Designing a nanobody against archaeal ribosomal protein uL23

The target is the archaeal large ribosomal subunit protein uL23: MKNPHDVIVHPLITEKTVATMERDNILTFIVTMESNKQDIYNAVEELYEVEVEKVSTTVLSSGKKKAYVKLKEEYPADEVATKIGVF

The starting binder is a nanobody (VHH) of 122 residues: QVQLQESGGGLVQPGGSLRLSCAASGFTSSIFFMVWVRQAPGEGREWVSVIILSNGRTYYADSVKGRFTIARDNVKNTLYLLMDSLKSDDTAVYYCAAFEIDDSRDGYTIHWGQGTQVTVSS

The predicted pose of the binder on its target:
Amino acid sequence: MKNPHDVIVHPLITEKTVATMERDNILTFIVTMESNKQDIYNAVEELYEVEVEKVSTTVLSSGKKKAYVKLKEEYPADEVATKIGVF
Amino acid sequence: QVQLQESGGGLVQPGGSLRLSCAASGFTSSIFFMVWVRQAPGEGREWVSVIILSNGRTYYADSVKGRFTIARDNVKNTLYLLMDSLKSDDTAVYYCAAFEIDDSRDGYTIHWGQGTQVTVSS
Repeated sequence: MKNPHDVIVHPLITEKTVATMERDNILTFIVTMESNKQDIYNAVEELYEVEVEKVSTTVLSSGKKKAYVKLKEEYPADEVATKIGVF
Repeated sequence: QVQLQESGGGLVQPGGSLRLSCAASGFTSSIFFMVWVRQAPGEGREWVSVIILSNGRTYYADSVKGRFTIARDNVKNTLYLLMDSLKSDDTAVYYCAAFEIDDSRDGYTIHWGQGTQVTVSS
């Protein structure tokens, strides 16, 4: 199992990702190209002590990989995002 | 630039109350979270409470639930932390922070205040 810090590069924070975070309980990350959905699933749960419902990925035209991580309802994504920023 | 200044700290007895204020200037519509964070001597920073500006939702650390209340005055652009039933382990420097979306970096900038000391002692 990969080191979570070798999977998650940084959170992606834009007006769109803030909206989907609030609307759909989704955190969005830039991840390493080598990472698969299971790597991302495990990394997010380990780093942020949450339960993940679903992971989706896409490769951007810039060549970066973006991950959409939906959290289970017990873990409000907007609350988790604030904890990520203060550490 | 967003500038934040905390005030309202001081010395208080256990069981007492304080209201911290965080006056904001240069506030923009790109600010999406405001938080209170505290740091005791020799300890790491501990988030205390957050308010989500778009929907008004608030969250609290378990250690302060039921005792602390975060509130915002949109007219004065001031964030408050109302602290009741204070304990000695609430002693810390309290900082407010504002998280601003930074579209140029696909991320955010954190604006920190300078902190206000809260001391709870008997």

The site joins two stretches of the target. One runs from Leu12 to Glu22, passing from a loop into a helix, and the other is the mostly helical segment from Pro76 to Val86. The binder's CDR3 loop pairs its backbone with target Ile13 and reaches across to Gly85, while CDR1 lies against target Ile13, Val18, Met21 and Thr82, among others. CDR2 faces the target's acidic Glu22, Asp78 and Glu79, and framework residues meet target Lys83 and Val86.

Every structure and binding effect described here is computed, and none is measured. Residues are numbered sequentially along each chain, without an antibody numbering scheme. Each variant is made from, and compared with, the best design so far, called the template.

1. Problem: True or false: Tyr59→Met in CDR2 weakens predicted binding. Solution: True, and greatly. Tyr59 rests against target Pro76, Asp78 and Glu79 and hydrogen-bonds to Asp78. With methionine, the binder has no reliable placement on the target. A flexible thioether probably replaces neither the flat ring nor its hydroxyl, and Tyr59 stays.

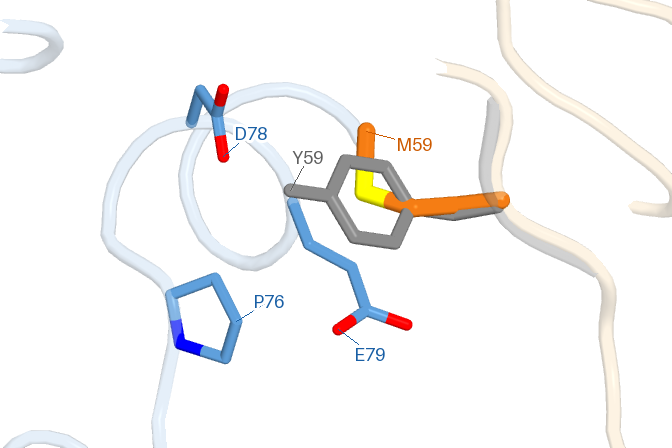
Tyr59→Met laid onto the template's pose, with the old side chain gray, the new one orange, and target Pro76, Asp78 and Glu79 blue. Here and below, any dashes link polar atoms that lie close in one sampled model; the text goes by what most predictions agree on, which may be fewer bonds.

2. Problem: What is the expected affinity change for Asp106→Ile in CDR3? Solution: A decrease. Asp106 touches target Leu12 and Thr14, and its backbone hydrogen-bonds to that of Ile13. The variant's binding geometry is uncertain, but a branched, nonpolar side chain may sit poorly beside this backbone pairing. The template is unchanged.

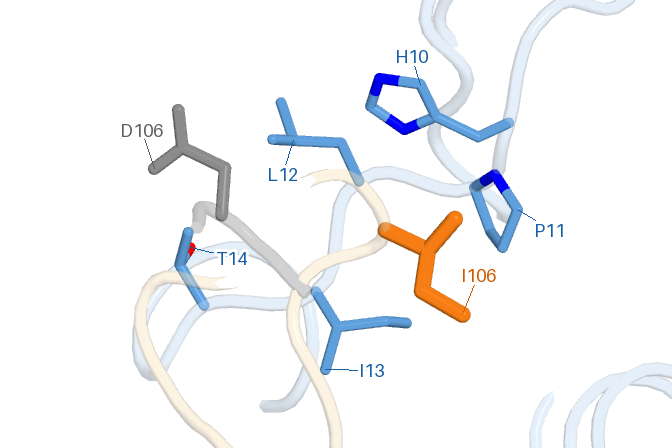
Asp106→Ile overlaid on the template's pose, beside target His10 through Thr14.

3. Problem: Is predicted binding impaired by Ile101→Leu in CDR3? Solution: Yes, severely. Ile101 lies against target Thr14 and Glu15, whereas the leucine variant cannot be placed with confidence. These side chains match in size but branch at different carbons, which suggests that shape matters here. The edit is dropped.

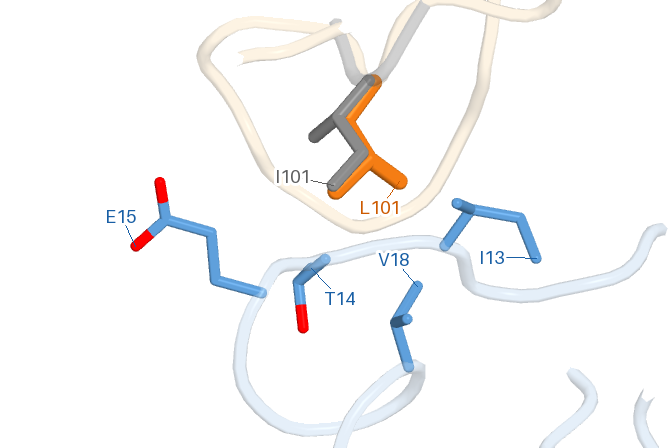
Ile101→Leu on the template's pose, with target Ile13, Thr14, Glu15 and Val18.

4. Problem: Should we expect Ile52→Lys in CDR2 to boost binding? Solution: No, expect a decline. Ile52 contacts target Asp78, so a lysine might seem to offer a salt bridge, yet no dependable complex emerges. Binder Arg57 already pairs with that aspartate, and another positive charge may be hard to accommodate. Ile52 stays.

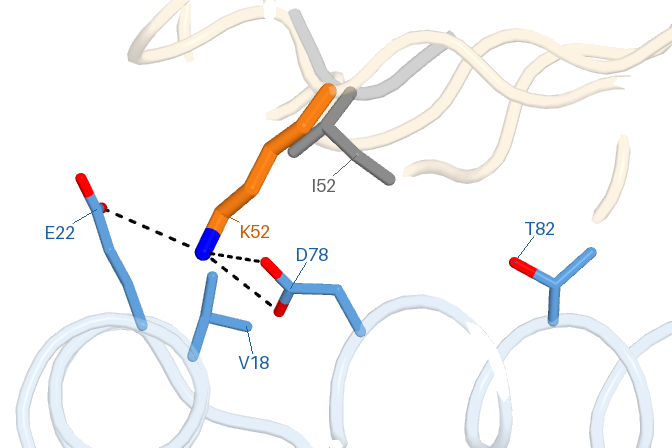
Ile52→Lys near target Val18, Glu22, Asp78 and Thr82.

5. Problem: Does Tyr59→Leu hurt modelled binding? Solution: Yes, it hurts. Tyrosine's contacts with target Pro76, Asp78 and Glu79 give way to an uncertain arrangement. Leucine is hydrophobic but lacks a ring and cannot bond to Asp78 through its side chain, so nonpolar bulk alone seems insufficient. The template stands.

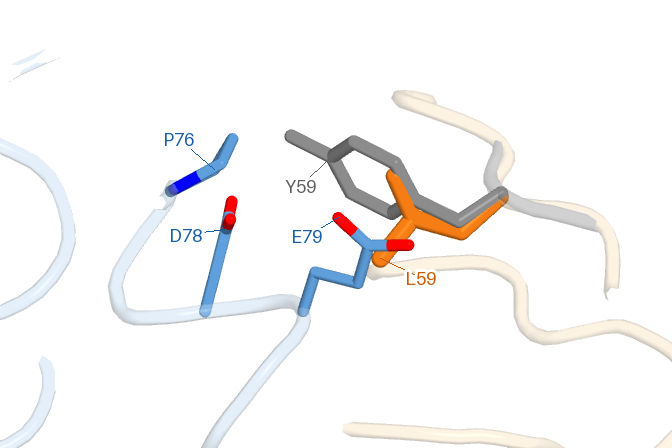
Tyr59→Leu laid onto the template's pose, against target Pro76, Asp78 and Glu79.

6. Problem: Is the CDR3 variant Phe99→Asp a poorer predicted binder than the template? Solution: Yes, far poorer. Phe99 covers target Gly85, where the absence of a side chain lets a ring approach the helix closely. The variant's contacts are unresolved, but aspartate would plausibly remove that cover and bury an unpaired charge. Phe99 is kept.

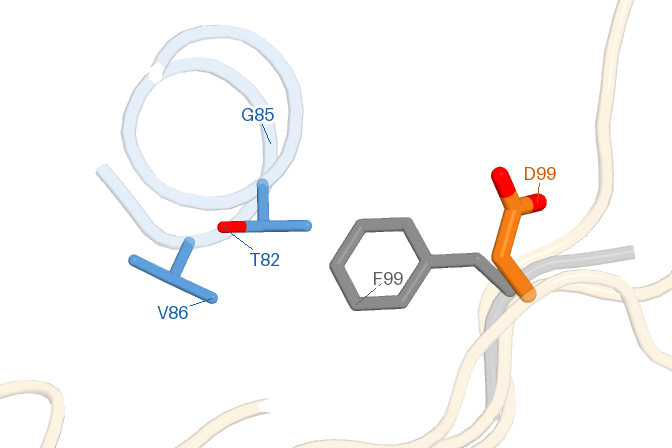
Phe99→Asp on the template's pose, with target Thr82, Gly85 and Val86.

7. Problem: True or false: Tyr108→Arg in CDR3 makes a weaker predicted binder. Solution: True, a much weaker one. Tyr108 spans target Ile13 and Gly85, while the arginine variant has no trustworthy orientation. This uncharged patch probably suits an aromatic ring better than a charged guanidinium group. The edit is set aside.

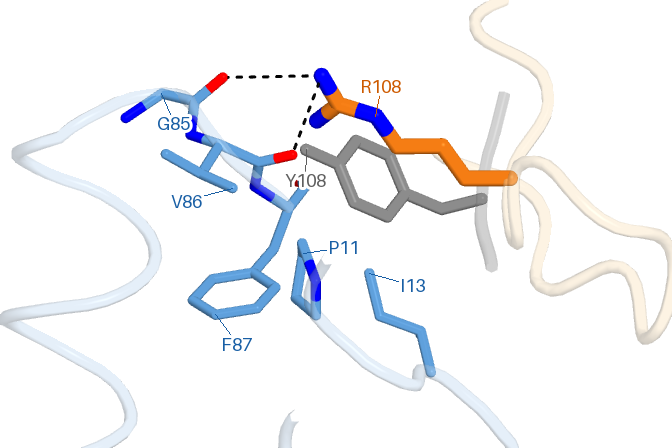
Tyr108→Arg among target Pro11, Ile13, Gly85, Val86 and Phe87.

8. Problem: What affinity change is expected for Tyr108→Asp? Solution: A large decrease. The ring that meets target Ile13 and Gly85 is removed, and the complex is again poorly defined. Since both charges fare badly, the likely trouble is losing nonpolar surface and adding charge of either sign. The template is retained.

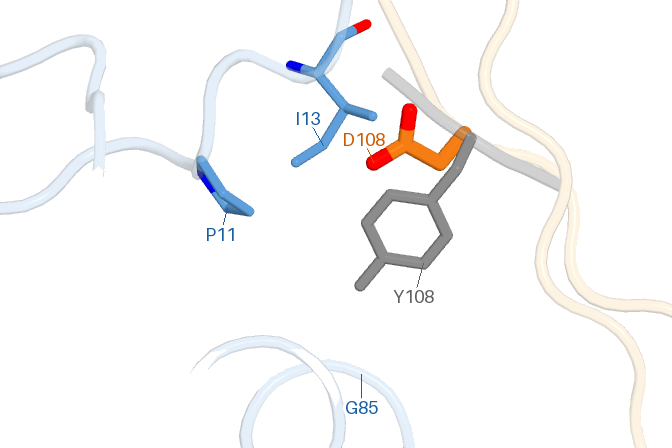
Tyr108→Asp overlaid on the template's pose, near target Pro11, Ile13 and Gly85.

9. Problem: Is computed binding impaired by Ile52→Leu? Solution: No, it is preserved. Leucine keeps the contact with target Asp78 and also reaches Glu22, with no evident benefit. Binder position 52 appears to accept a similar hydrocarbon more readily than it does lysine. Without a gain, the template keeps isoleucine.

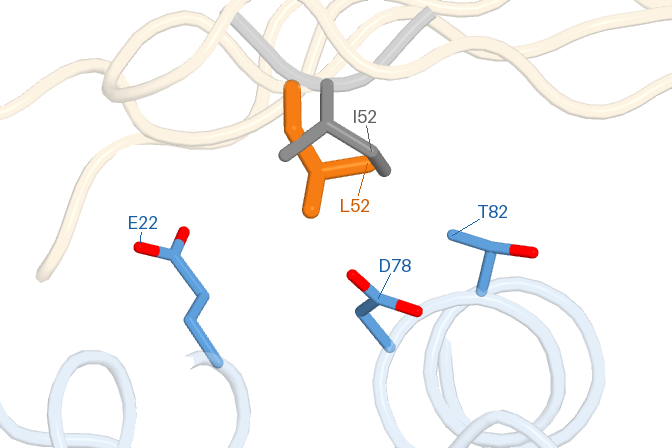
Ile52→Leu beside target Glu22, Asp78 and Thr82.

10. Problem: Should we expect Tyr59→Glu to strengthen binding? Solution: No, expect it to weaken. The variant cannot be positioned reliably, but glutamate would put a negative charge where the ring meets target Asp78 and Glu79. Repulsion may contribute, although the losses with methionine and leucine point to the missing tyrosine as the common cause. Tyr59 remains.

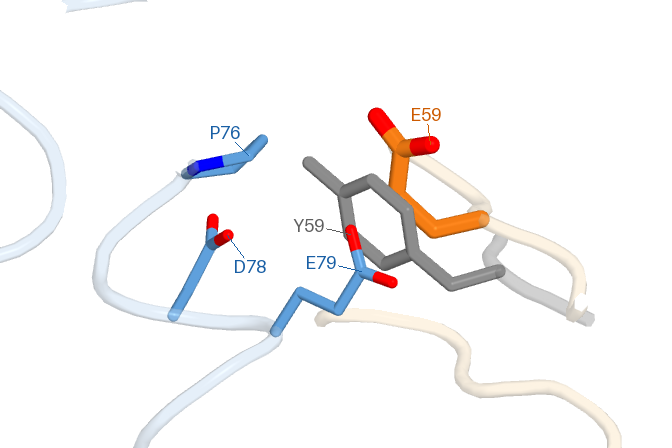
Tyr59→Glu with target Pro76, Asp78 and Glu79.

11. Problem: Does Asp106→Glu hurt predicted binding? Solution: No, it helps. Like aspartate, glutamate touches target Leu12 and Thr14 and keeps the backbone hydrogen bond to Ile13, so the contacts do not explain the gain. The extra methylene may simply let the acidic group sit more comfortably. This variant becomes the template.

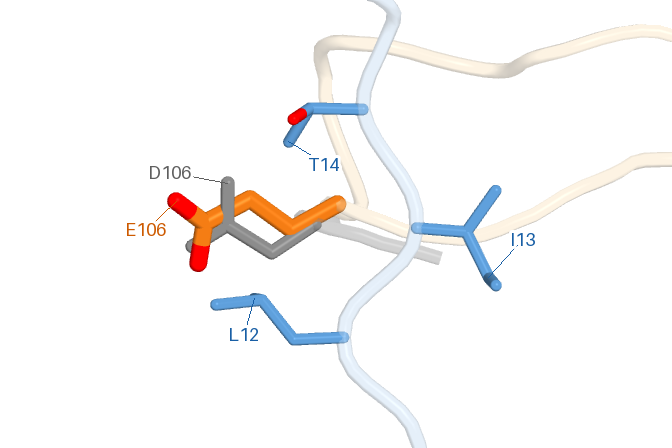
Asp106→Glu alongside target Leu12, Ile13 and Thr14.

12. Problem: Is the CDR1 variant Phe32→Tyr a poorer modelled binder than the template? Solution: No, it is a better one. Phe32 contacts target Ile13 and Val18, whereas Tyr32 lies against Val18, Met21 and Glu22 and hydrogen-bonds to Glu22. That bond, made possible by the added hydroxyl, plausibly drives the gain. Elsewhere, binder Phe99 and Ile101 pick up target Ile13, while binder Ile52 leaves target Asp78 and Phe99 loses touch with target Val86. Tyr32 joins Glu106 in the template.

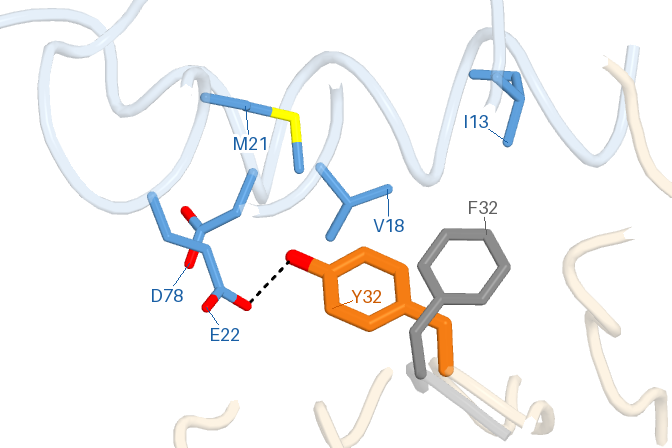
Phe32→Tyr among target Ile13, Val18, Met21, Glu22 and Asp78.

13. Problem: True or false: Ile101→Tyr lowers predicted affinity. Solution: True, sharply. In this template Ile101 nestles among target Ile13, Thr14, Glu15 and Val18, and tyrosine leaves the binding mode in doubt. Together with the leucine result, this suggests a space closely fitted to isoleucine, which stays.

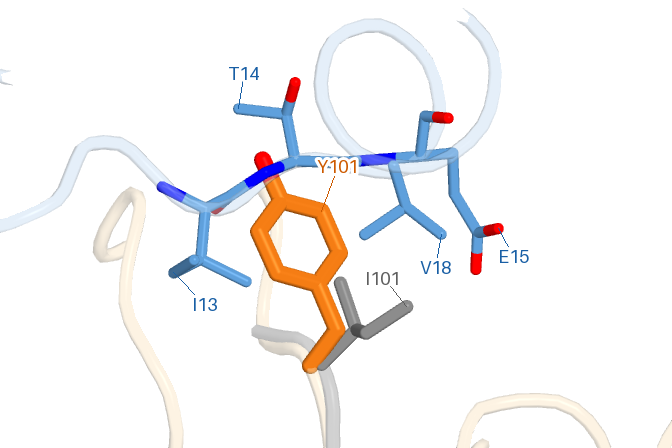
Ile101→Tyr laid onto the template's pose, with target Ile13, Thr14, Glu15 and Val18.

14. Problem: What is the expected affinity change for Tyr108→Phe? Solution: An increase. The ring stays on target Ile13 but no longer meets Gly85. Binder Phe99 trades target Ile13 for Val86, and binder Ser30 gains a hydrogen bond to target Glu15. As the arginine and aspartate variants also suggest, position 108 seems to prefer a nonpolar ring, though the shifts elsewhere may contribute. Phe108 is carried forward.

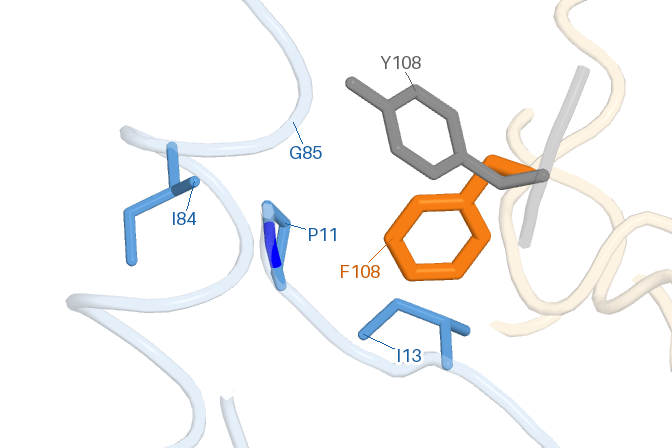
Tyr108→Phe near target Pro11, Ile13, Ile84 and Gly85.

15. Problem: Is modelled binding impaired by Asp103→Lys in CDR3? Solution: Yes, it is impaired. Asp103 sits against target Thr14 and Glu15 and hydrogen-bonds to the Glu15 backbone. Lysine exchanges these contacts for a salt bridge to Glu15, and binder Ser30 loses its bond to that residue. The new charge pair apparently does not repay what it displaces, so Asp103 stays.

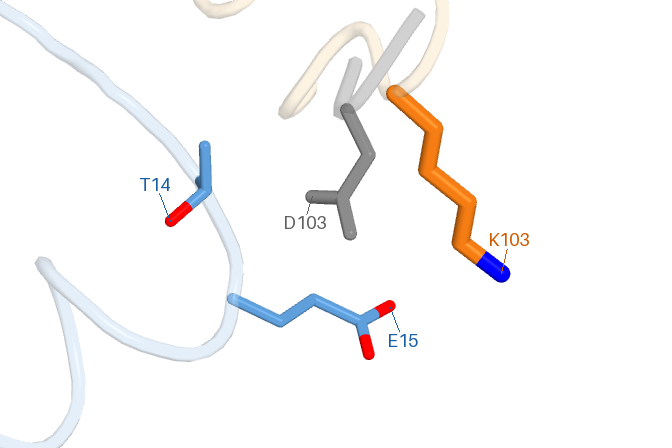
Asp103→Lys beside target Thr14 and Glu15.

16. Problem: Should we expect Glu106→Lys to boost binding? Solution: No, expect a decline. Lysine preserves the contacts with target Leu12 and Thr14 and the backbone bond to Ile13. Binder Phe108 regains target Gly85, but in the framework Val37 parts from target Val86 and Trp47 loses its hydrogen bond to target Thr82. Considered with the isoleucine variant, this hints that position 106 prefers an acid, although no charged partner is evident. Glu106 is kept.

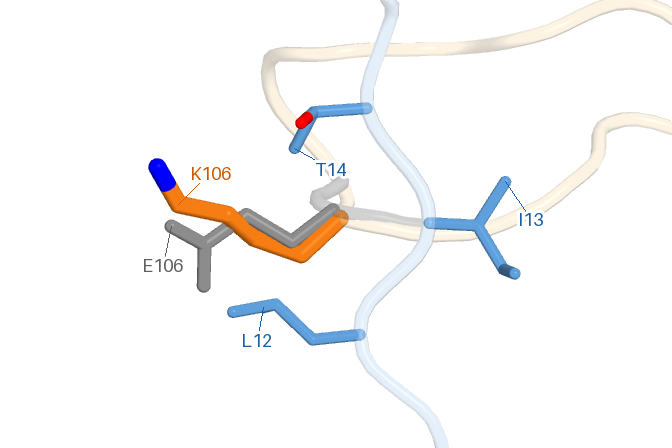
Glu106→Lys alongside target Leu12, Ile13 and Thr14.

17. Problem: Does Asn55→Arg in CDR2 hurt computed binding? Solution: Yes, badly. Asn55 hydrogen-bonds to target Glu22. Arginine could in principle pair with that acid, but the variant yields no convincing complex. It may be too long for a spot where binder Tyr32 also engages Glu22. The edit is dropped.

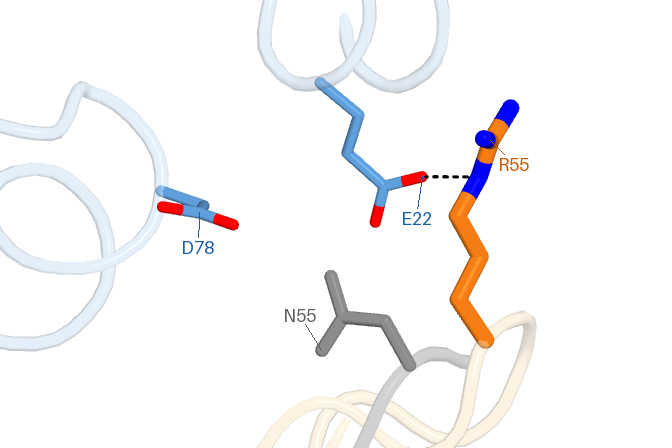
Asn55→Arg near target Glu22 and Asp78.

18. Problem: Is the CDR3 variant Gly107→Ser a poorer predicted binder than the template? Solution: No, it is about equivalent. Serine keeps glycine's backbone hydrogen bond to target Ile13, although binder Trp47 loses contact with target Phe87. There seems to be room for a small side chain but no reward for it, and the template keeps glycine.

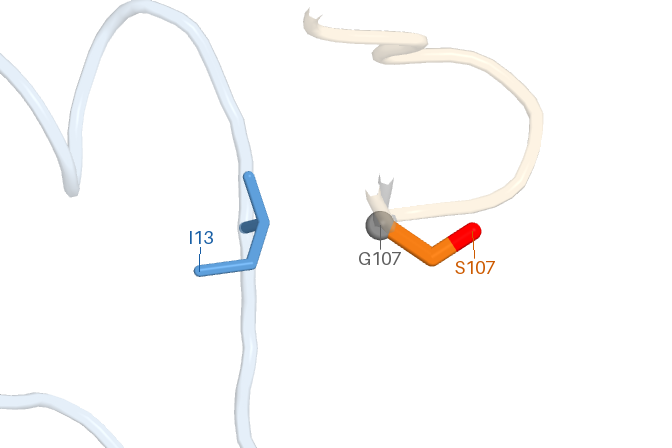
Gly107→Ser next to target Ile13.

19. Problem: True or false: Gly107→Ile weakens modelled binding. Solution: True, by a wide margin. Glycine and serine both pair with the backbone of target Ile13, but with isoleucine the binder's position is uncertain. A bulky, β-branched side chain probably crowds or distorts that pairing. Gly107 stays.

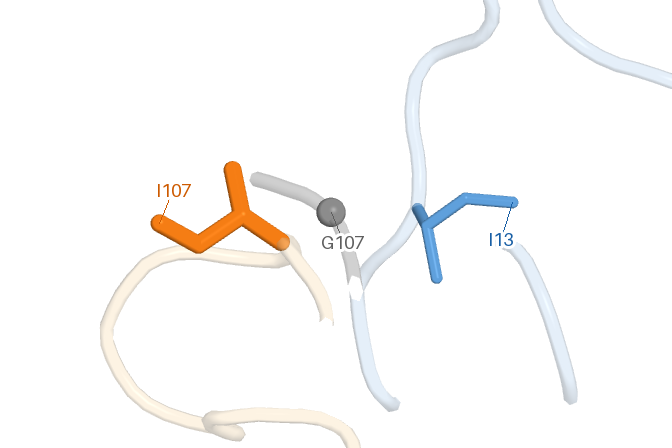
Gly107→Ile overlaid on the template's pose, next to target Ile13.

The best design overall is variant 14, which carries Phe32→Tyr, Asp106→Glu and Tyr108→Phe. It ranks far above the start in predicted binding, and its interface is modelled with confidence.

Its sequence is: QVQLQESGGGLVQPGGSLRLSCAASGFTSSIYFMVWVRQAPGEGREWVSVIILSNGRTYYADSVKGRFTIARDNVKNTLYLLMDSLKSDDTAVYYCAAFEIDDSREGFTIHWGQGTQVTVSS

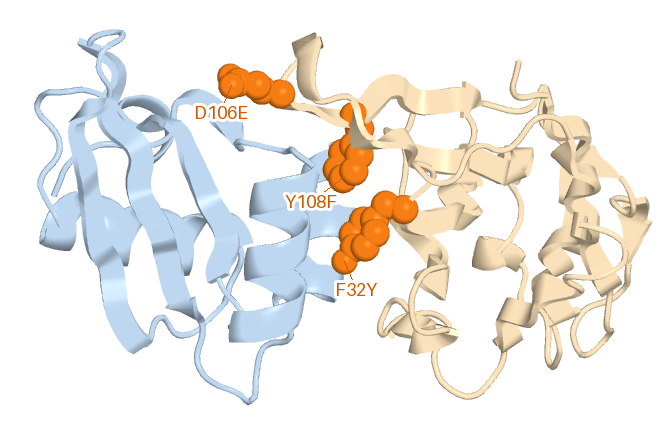
The whole final complex, with the target pale blue, the binder pale orange, and binder Tyr32, Glu106 and Phe108 as orange spheres.

Along the target's Leu12 to Glu15 stretch, the predictions favor a closely fitted CDR3. Binder positions 106 and 107 pair with the backbone of target Ile13, with glutamate the best residue tried at 106 and glycine or serine suitable at 107. Binder position 101 favors isoleucine over leucine or tyrosine, 103 favors an aspartate that bonds to the backbone of target Glu15, and 108 favors phenylalanine against target Ile13. Nearby, binder Phe99 covers target Gly85 and Val86.

At the target's acidic residues, the predictions favor neutral hydrogen-bonding side chains: binder Tyr32 and Asn55 for target Glu22, and binder Tyr59 for target Asp78. Binder Arg57 adds a salt bridge to Asp78, Ser30 bonds to target Glu15, and binder Phe33, Val35, Val37, Trp47 and Val50 line the target from Thr82 to Phe87, though no variant tests these positions.

The predictions argue against placing charge at binder positions 99 or 108, bulk at 107, or a nonaromatic residue at 59. They also discourage adding positive charge merely because the target presents acids, since lysine at binder positions 52 or 103 and arginine at 55 all lower expected binding. What they favor are small adjustments that preserve side-chain character, nonpolar packing and the backbone pairing with target Ile13.